Biochemist: The target is large ribosomal subunit protein bL21: MTVMQAVIQVGGKQYRVAQDTVFFAELTGTEPGKDLTINEVLSVSGNGQIKVGQPFLSGASVTAKVVEEVKGPKIVGVFYRTKKHNHRKWGHRQSYHKLQVTSIKA

The starting nanobody is: EVQLVESGGGVVQPGGSLRLSCAASGFTVRTFAMYWYRQAAGIERELIAAIYSSGSTDYVDSVKGRFTISRDNSENTMYLQMNSLRAEDTGLYYCARKLIIIFPGEDEYDFDSWGQGTLVTVSS

Predicted structure:
Amino acid sequence: MTVMQAVIQVGGKQYRVAQDTVFFAELTGTEPGKDLTINEVLSVSGNGQIKVGQPFLSGASVTAKVVEEVKGPKIVGVFYRTKKHNHRKWGHRQSYHKLQVTSIKA
Amino acid sequence: EVQLVESGGGVVQPGGSLRLSCAASGFTVRTFAMYWYRQAAGIERELIAAIYSSGSTDYVDSVKGRFTISRDNSENTMYLQMNSLRAEDTGLYYCARKLIIIFPGEDEYDFDSWGQGTLVTVSS
Repeated sequence: MTVMQAVIQVGGKQYRVAQDTVFFAELTGTEPGKDLTINEVLSVSGNGQIKVGQPFLSGASVTAKVVEEVKGPKIVGVFYRTKKHNHRKWGHRQSYHKLQVTSIKA
Repeated sequence: EVQLVESGGGVVQPGGSLRLSCAASGFTVRTFAMYWYRQAAGIERELIAAIYSSGSTDYVDSVKGRFTISRDNSENTMYLQMNSLRAEDTGLYYCARKLIIIFPGEDEYDFDSWGQGTLVTVSS
């Protein structure tokens, strides 16, 4: 048994996620508190199997909850506190969506 | 500070039962995927059961029907009920919280936390 994972594309970036993964993407157009369905799934792996799309798997999807909108400095503060050494920020306050994966359908 | 403490291991005869506990502090067990692993001597640590924030569960085939993962959110504790134990279930049992966070412009970071393990010995 291995944990099911998917590689998804959101906002032109790829993310390797499992159920309950937290990730930050550019604003998605979905309101905080709502679910985002991600159909651009490049691969799904788990339990000794891997399925790879060309480029996307038909019928696969990943659902994520849009938890909140956050500014870049808030994200850096969380990152710094949990593990990482300092880096001064970008000079602009860019907004992101904090997402949490709720399901992976292969 | 995240901490996981396993307990409930011991010596038991084949066919017996044990319940393992994984007491968590520094986070809420309900909000993260939680896992049980076991490691027999000379073998890689093996994932045997998972419980997700949704409450859904997964099991490796060798324990399906015999082991039940659960959690008590009011006690912030995860459990593994082990029934019909066999000699091949002998090993060190670990609980884990596995958390992946992907920050903007960064590679993923694994914030996995592990307990120290509790020993289960099934001997005839």

Structural biologist: All structures and effects of sequence changes here are computed predictions, not measurements.

Biochemist: Numbering sequentially along each chain, what happens to predicted binding if we change the nanobody's tyrosine 52 to glycine?

Structural biologist: It is predicted to get much weaker. Tyr52, in CDR2, rests against the target's Gln19, and glycine has no side chain to offer there. The mutant cannot be placed reliably on the target, so that explanation is an inference.

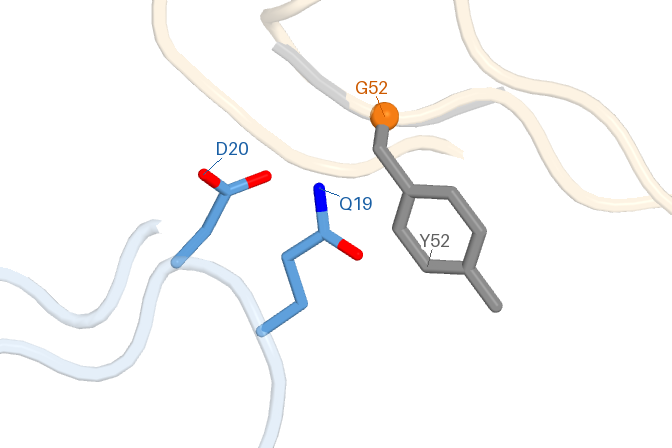
Tyrosine 52 to glycine, overlaid on the earlier pose, with the old side chain gray, the new residue orange and target Gln19 and Asp20 blue. Dashes in these pictures mark polar contacts in a single prediction; the description keeps to bonds found in a majority of the models.

Biochemist: Could alanine 33 to glutamate boost the predicted affinity?

Structural biologist: No, it likely reduces binding sharply. Ala33, in CDR1, touches the target's Asp20 and hydrogen-bonds to it through the backbone. The mutant's pose is uncertain, but a longer, negative side chain would plausibly crowd and repel that aspartate.

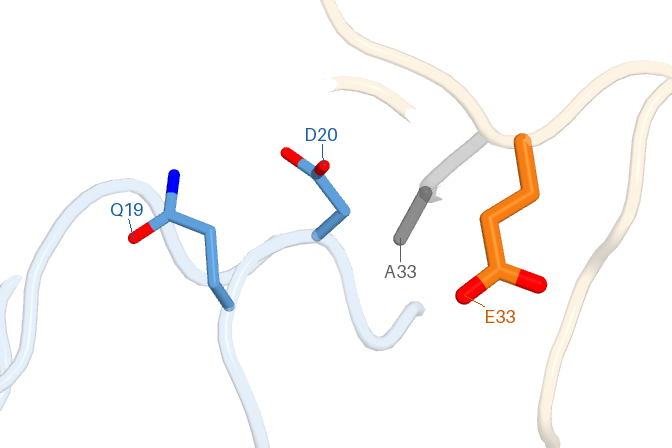
Alanine 33 to glutamate, beside target Gln19 and Asp20.

Biochemist: Does isoleucine 102 to leucine make this a weaker binder in the predictions?

Structural biologist: Yes, it is predicted to be weaker. Ile102, in CDR3, nestles against target Tyr15, Thr21 and Phe23 while its backbone pairs with target Val22 and Phe24. No dependable pose emerges, but isoleucine's branch at the beta carbon may suit this strand pairing better.

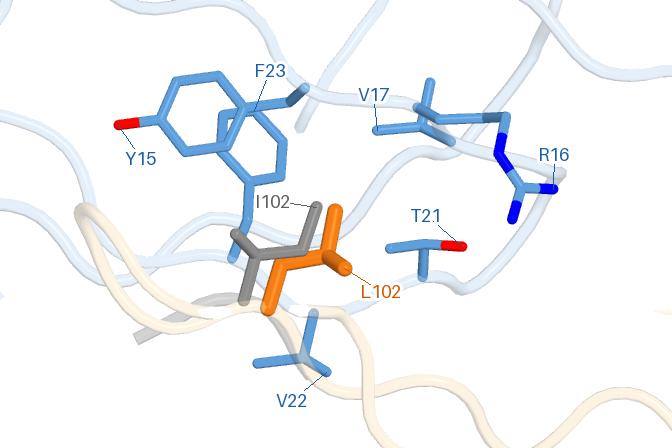
Isoleucine 102 to leucine, near target Tyr15, Thr21 and Phe23.

Biochemist: What happens if we go with aspartate 58 to leucine?

Structural biologist: Predicted binding gets far weaker. Asp58, in CDR2, lies against the target's Met1. Leucine might seem a natural partner for methionine, but the mutant has no convincing placement, and the contacts don't explain the loss.

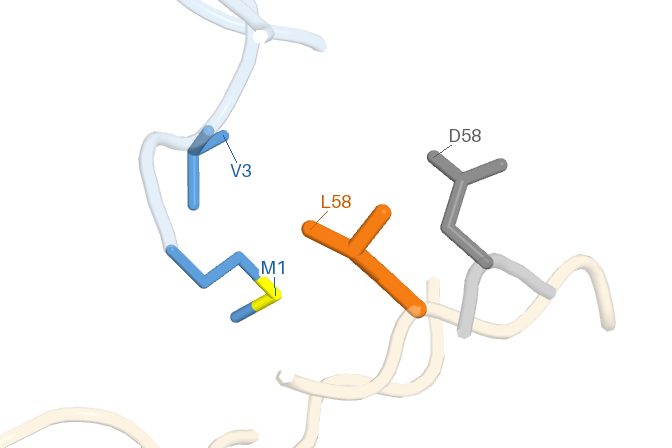
Aspartate 58 to leucine, with target Met1 and Val3.

Biochemist: Could serine 56 to glycine, together with isoleucine 102 to leucine, boost modelled binding?

Structural biologist: No, the pair likely reduces it. Ser56, in CDR2, only grazes target Gln19, and the mutant's contacts are unresolved. Leu102 alone gives a similar setback, so there is no clear sign that the glycine matters.

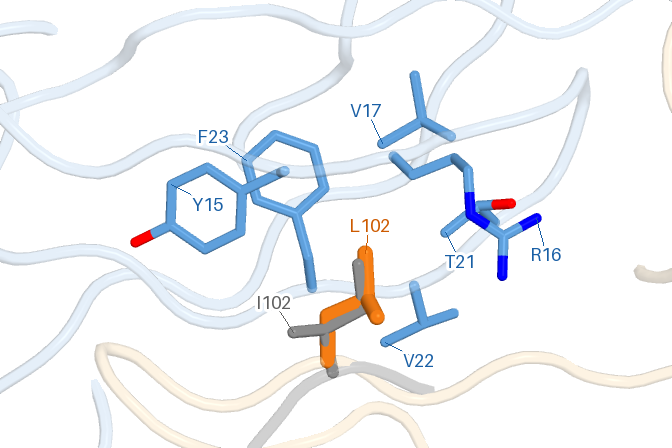
Isoleucine 102 to leucine in the double mutant, near target Tyr15, Thr21 and Phe23.

Biochemist: Does glycine 105 to phenylalanine weaken predicted binding?

Structural biologist: No, it is expected to stay about the same. Gly105, in CDR3, has no consistent partner, whereas phenylalanine reaches target Val76 and Trp90. The added hydrophobic contact brings no evident benefit, so the starting sequence remains our template.

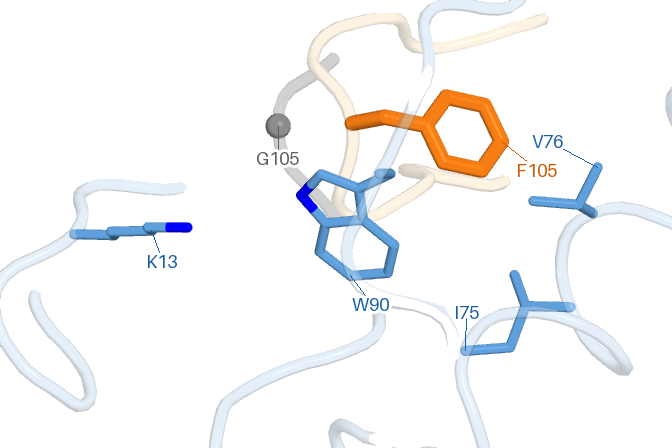
Glycine 105 to phenylalanine, with target Val76 and Trp90.

Biochemist: What happens with isoleucine 100 to leucine plus tyrosine 109 to glutamate?

Structural biologist: Computed binding gets weaker. In the template's CDR3, Ile100 touches target Thr21 and pairs its backbone with target Val22, while Tyr109 leans on target Phe79. The mutant's pose is unreliable, and I can't assign the loss to either substitution.

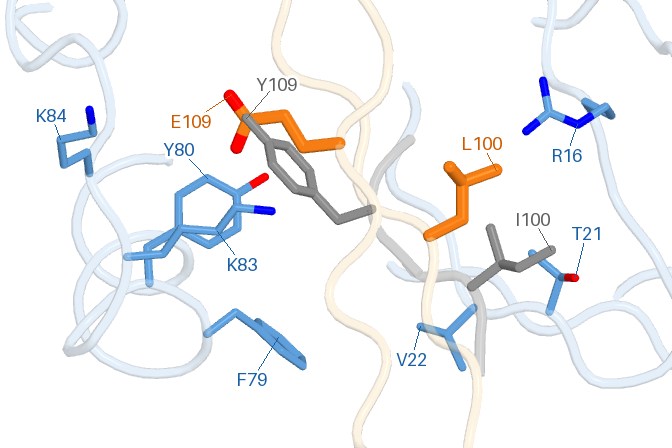
Isoleucine 100 to leucine and tyrosine 109 to glutamate, with target Thr21, Val22 and Phe79.

Biochemist: Could isoleucine 102 to proline raise the predicted affinity?

Structural biologist: No, it likely lowers it greatly. The template's Ile102 makes backbone hydrogen bonds with target Val22 and Phe24. Proline lacks the amide hydrogen and constrains the backbone, so it probably disrupts that pairing, though there is no trustworthy pose to check.

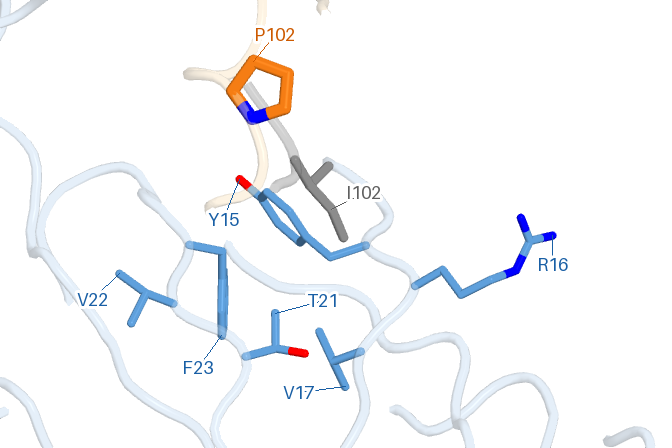
Isoleucine 102 to proline, beside target Thr21, Val22 and Phe23.

Biochemist: Does isoleucine 100 to serine, with isoleucine 102 to leucine, weaken modelled binding?

Structural biologist: Yes, the predicted loss is large. Both isoleucines lie along the target strand around Thr21, and this mutant has no settled placement. It fares worse than Leu102 alone, suggesting that the small, unbranched serine adds a cost in packing or strand preference.

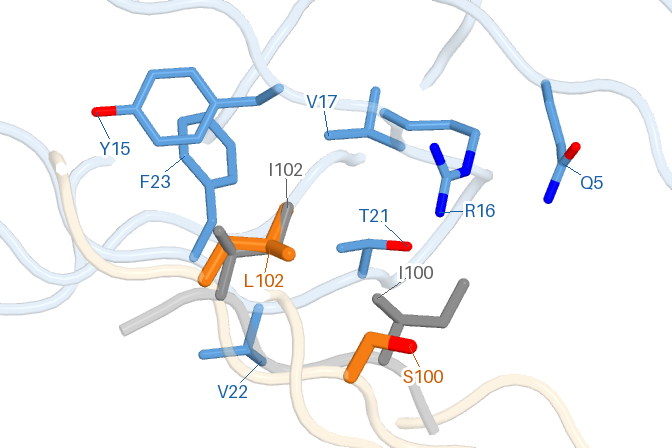
Isoleucine 100 to serine and isoleucine 102 to leucine, with target Tyr15, Thr21, Val22 and Phe23.

Biochemist: What happens if we choose alanine 50 to phenylalanine?

Structural biologist: Nothing much; predicted binding is roughly unchanged. In CDR2, Ala50 just brushes target Met1, while phenylalanine sits firmly against it. The binder's Thr31 also gains a backbone hydrogen bond to target Gln100, but its Tyr35 and Val60 lose target Val3 and Met1, respectively. These shifts may cancel, and the template stays.

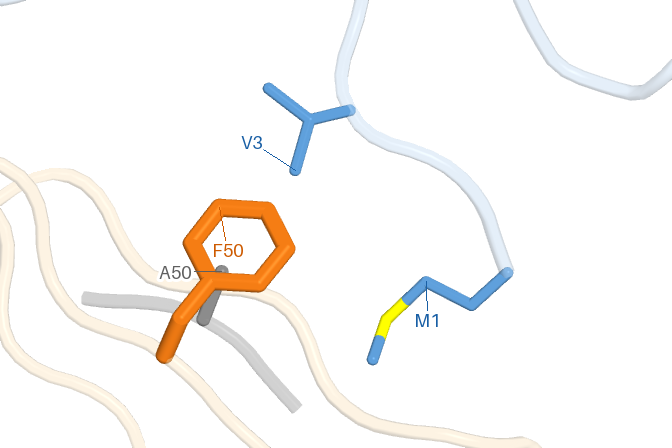
Alanine 50 to phenylalanine, near target Met1 and Val3.

Biochemist: Could isoleucine 100 to threonine boost predicted binding?

Structural biologist: Yes, it likely does, and this mutant becomes the template. Thr100 keeps the contact with target Thr21 and the backbone pairing with target Val22, so contacts alone don't explain the gain. Unlike leucine or serine, threonine retains beta branching, and its hydroxyl may suit this partly polar spot.

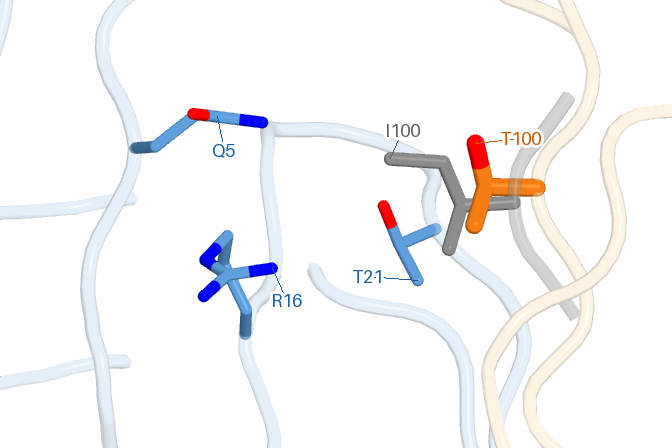
Isoleucine 100 to threonine, with target Gln5, Arg16 and Thr21.

Biochemist: Does threonine 100 to isoleucine, with tyrosine 109 to aspartate, lower the computed affinity?

Structural biologist: Yes, it is predicted to fall steeply. Position 100 keeps its contacts, but the binder's Ile102 loses target Thr21. Tyr109 rests on target Phe79 and Lys83 in this template, whereas aspartate meets target Lys84. Giving up threonine probably explains some of the drop, and the aspartate's share isn't isolated.

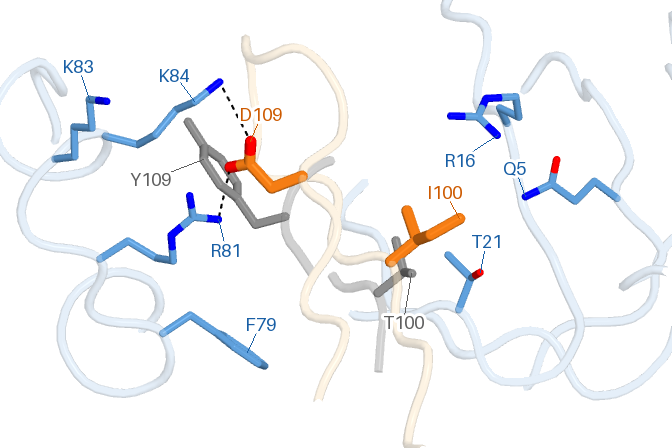
Threonine 100 to isoleucine and tyrosine 109 to aspartate, with target Thr21, Phe79, Lys83 and Lys84.

Biochemist: What happens with glutamate 108 to alanine and tyrosine 109 to glutamate?

Structural biologist: Predicted binding improves greatly, and both substitutions join the template. Yet Glu108's salt bridge to target Arg16 disappears, as do Tyr109's contacts with target Phe79 and Lys83 and the hydrogen bond from binder Ser54 to target Gln19. Neither new residue engages the target consistently. The contacts don't account for the gain, and neither substitution can take sole credit.

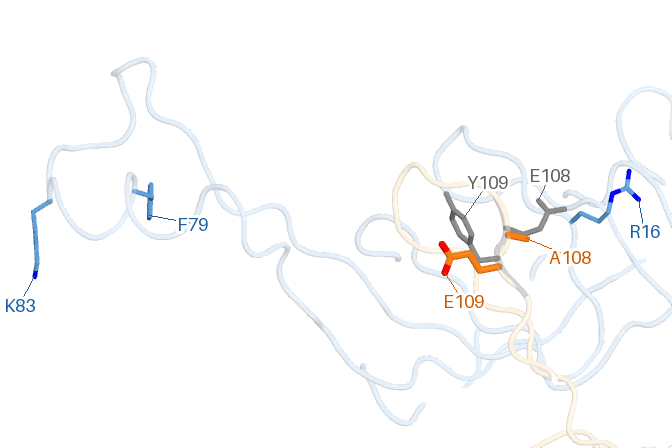
Glutamate 108 to alanine and tyrosine 109 to glutamate, with target Arg16, Phe79 and Lys83.

Biochemist: Could tyrosine 35 to phenylalanine boost the modelled affinity?

Structural biologist: No, binding likely stays level. Either ring at this CDR1 position lies against target Val3, so the hydroxyl seems dispensable. The binder's Ser54 regains its hydrogen bond to target Gln19 without clear benefit, and the template keeps tyrosine.

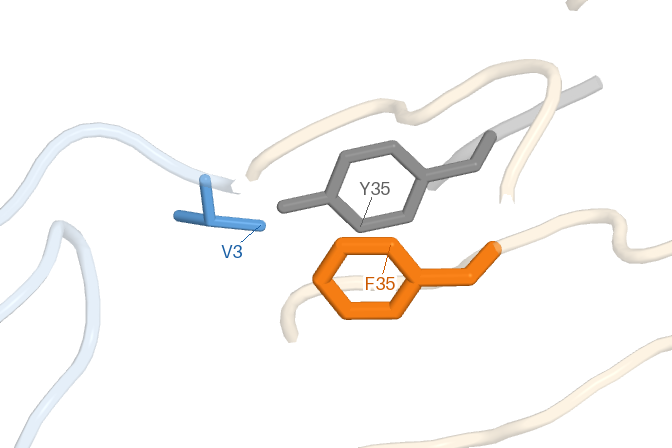
Tyrosine 35 to phenylalanine, beside target Val3.

Biochemist: Does tyrosine 59 to valine, with proline 104 to tryptophan, weaken predicted binding?

Structural biologist: Yes, it is expected to be much weaker. Position 59, in CDR2, only skims target Met1 either way. In CDR3, tryptophan keeps proline's contacts with target Phe24 and Tyr96 and adds target Gly72 and Pro73, while binder Ile101 also reaches that Phe24. Losing proline's rigidity may hurt, but the valine could contribute too.

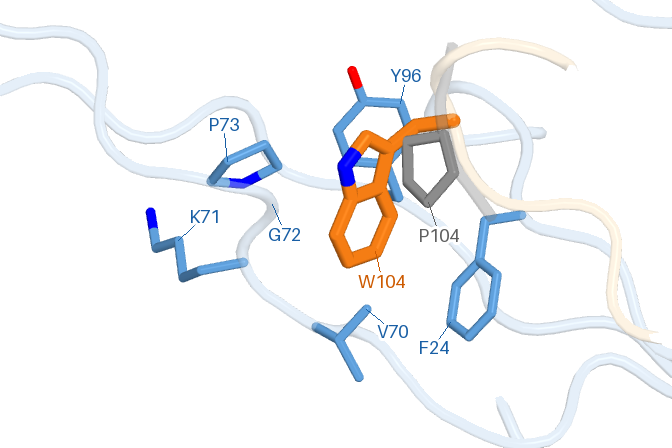
Proline 104 to tryptophan, among target Phe24, Gly72, Pro73 and Tyr96.

Biochemist: What happens with isoleucine 102 to leucine on this template?

Structural biologist: Modelled binding gets far weaker. Leucine still meets target Tyr15, Thr21 and Phe23 and pairs with target Val22, but loses the backbone hydrogen bond to target Phe24. Binder Thr100 also slips off target Thr21, although binder Ser54 recovers its bond to target Gln19. This fits the idea that isoleucine supports the strand pairing.

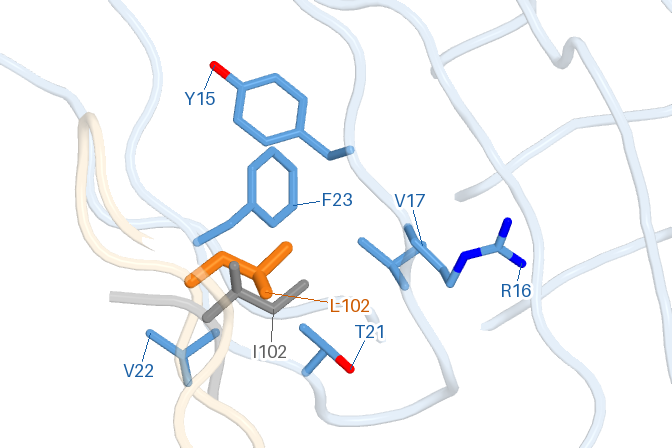
Isoleucine 102 to leucine, with target Tyr15, Thr21, Val22 and Phe23.

Biochemist: Could isoleucine 101 to tyrosine strengthen predicted binding?

Structural biologist: No, it likely weakens it considerably. Ile101, in CDR3, touches target Val22. Tyrosine adds target Phe24, and the binder's Phe103 and Glu106 now reach target Trp90. Those extra contacts don't explain a loss, but perhaps this stretch prefers a compact, beta-branched residue.

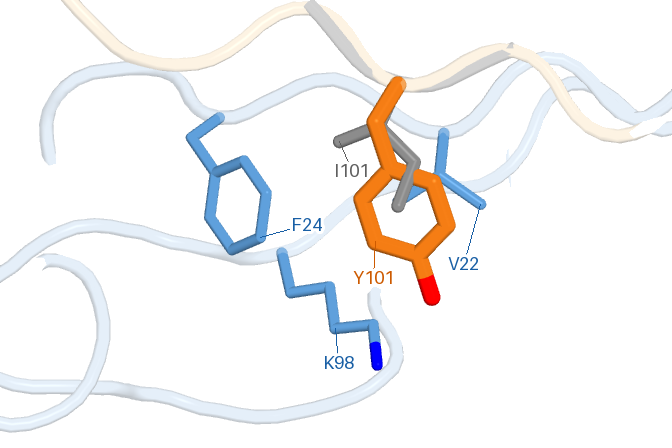
Isoleucine 101 to tyrosine, with the old binder overlaid on the new pose, near target Val22, Phe24 and Lys98.

Biochemist: Does phenylalanine 32 to asparagine make this a weaker binder in the predictions?

Structural biologist: No, it is predicted to be a stronger one, and the substitution is kept. Either residue at this CDR1 position makes only glancing contact with target Asp20, so the contacts offer no explanation. A smaller polar side chain may simply suit the loop better.

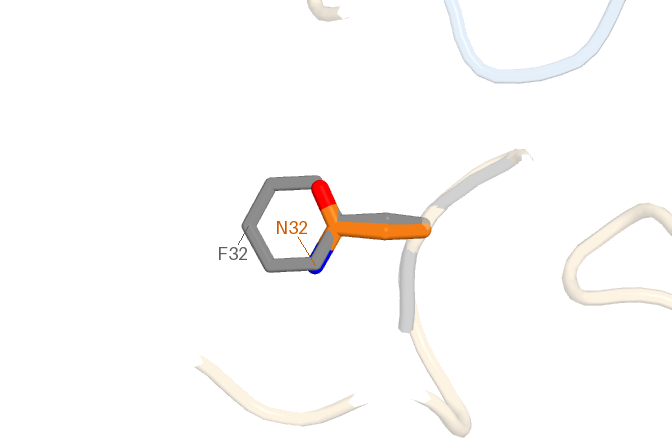
Phenylalanine 32 to asparagine, with the old binder overlaid on the new pose.

Biochemist: Which design comes out best overall?

Structural biologist: The one combining phenylalanine 32 to asparagine, isoleucine 100 to threonine, glutamate 108 to alanine and tyrosine 109 to glutamate. It is predicted to bind far better than the start, with a confidently modelled interface.

Its sequence is: EVQLVESGGGVVQPGGSLRLSCAASGFTVRTNAMYWYRQAAGIERELIAAIYSSGSTDYVDSVKGRFTISRDNSENTMYLQMNSLRAEDTGLYYCARKLTIIFPGEDAEDFDSWGQGTLVTVSS

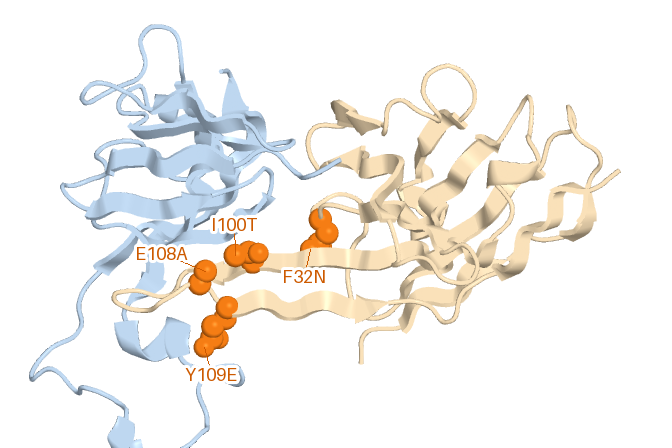
The whole final complex, with the target pale blue, the binder pale orange and side chains that differ from the start as orange spheres.

Biochemist: So what does this target want from a binder?

Structural biologist: The predictions favor a CDR3 that pairs its backbone with the target strand at Val22 and Phe24, using beta-branched residues: Thr100, Ile101 and especially Ile102. Next to these, the binder's Phe103 and Pro104 cover target Phe24, with the proline also reaching target Ile75 and Tyr96.

They also favor a small Ala33 beside target Asp20, which binder Ser53 hydrogen-bonds to as well, and an aromatic Tyr52 against target Gln19. The binder's Leu47, Asp58 and Val60 surround target Met1, and either tyrosine or phenylalanine at 35 serves for target Val3. Away from the main contacts, the binder does better with Asn32, and with Ala108 and Glu109 as a pair.

They argue against glutamate at binder position 33, glycine at 52, leucine at 58, tyrosine at 101, and leucine or proline at 102. Bulky aromatics give no predicted gain in these mutants, even when they touch more of the target.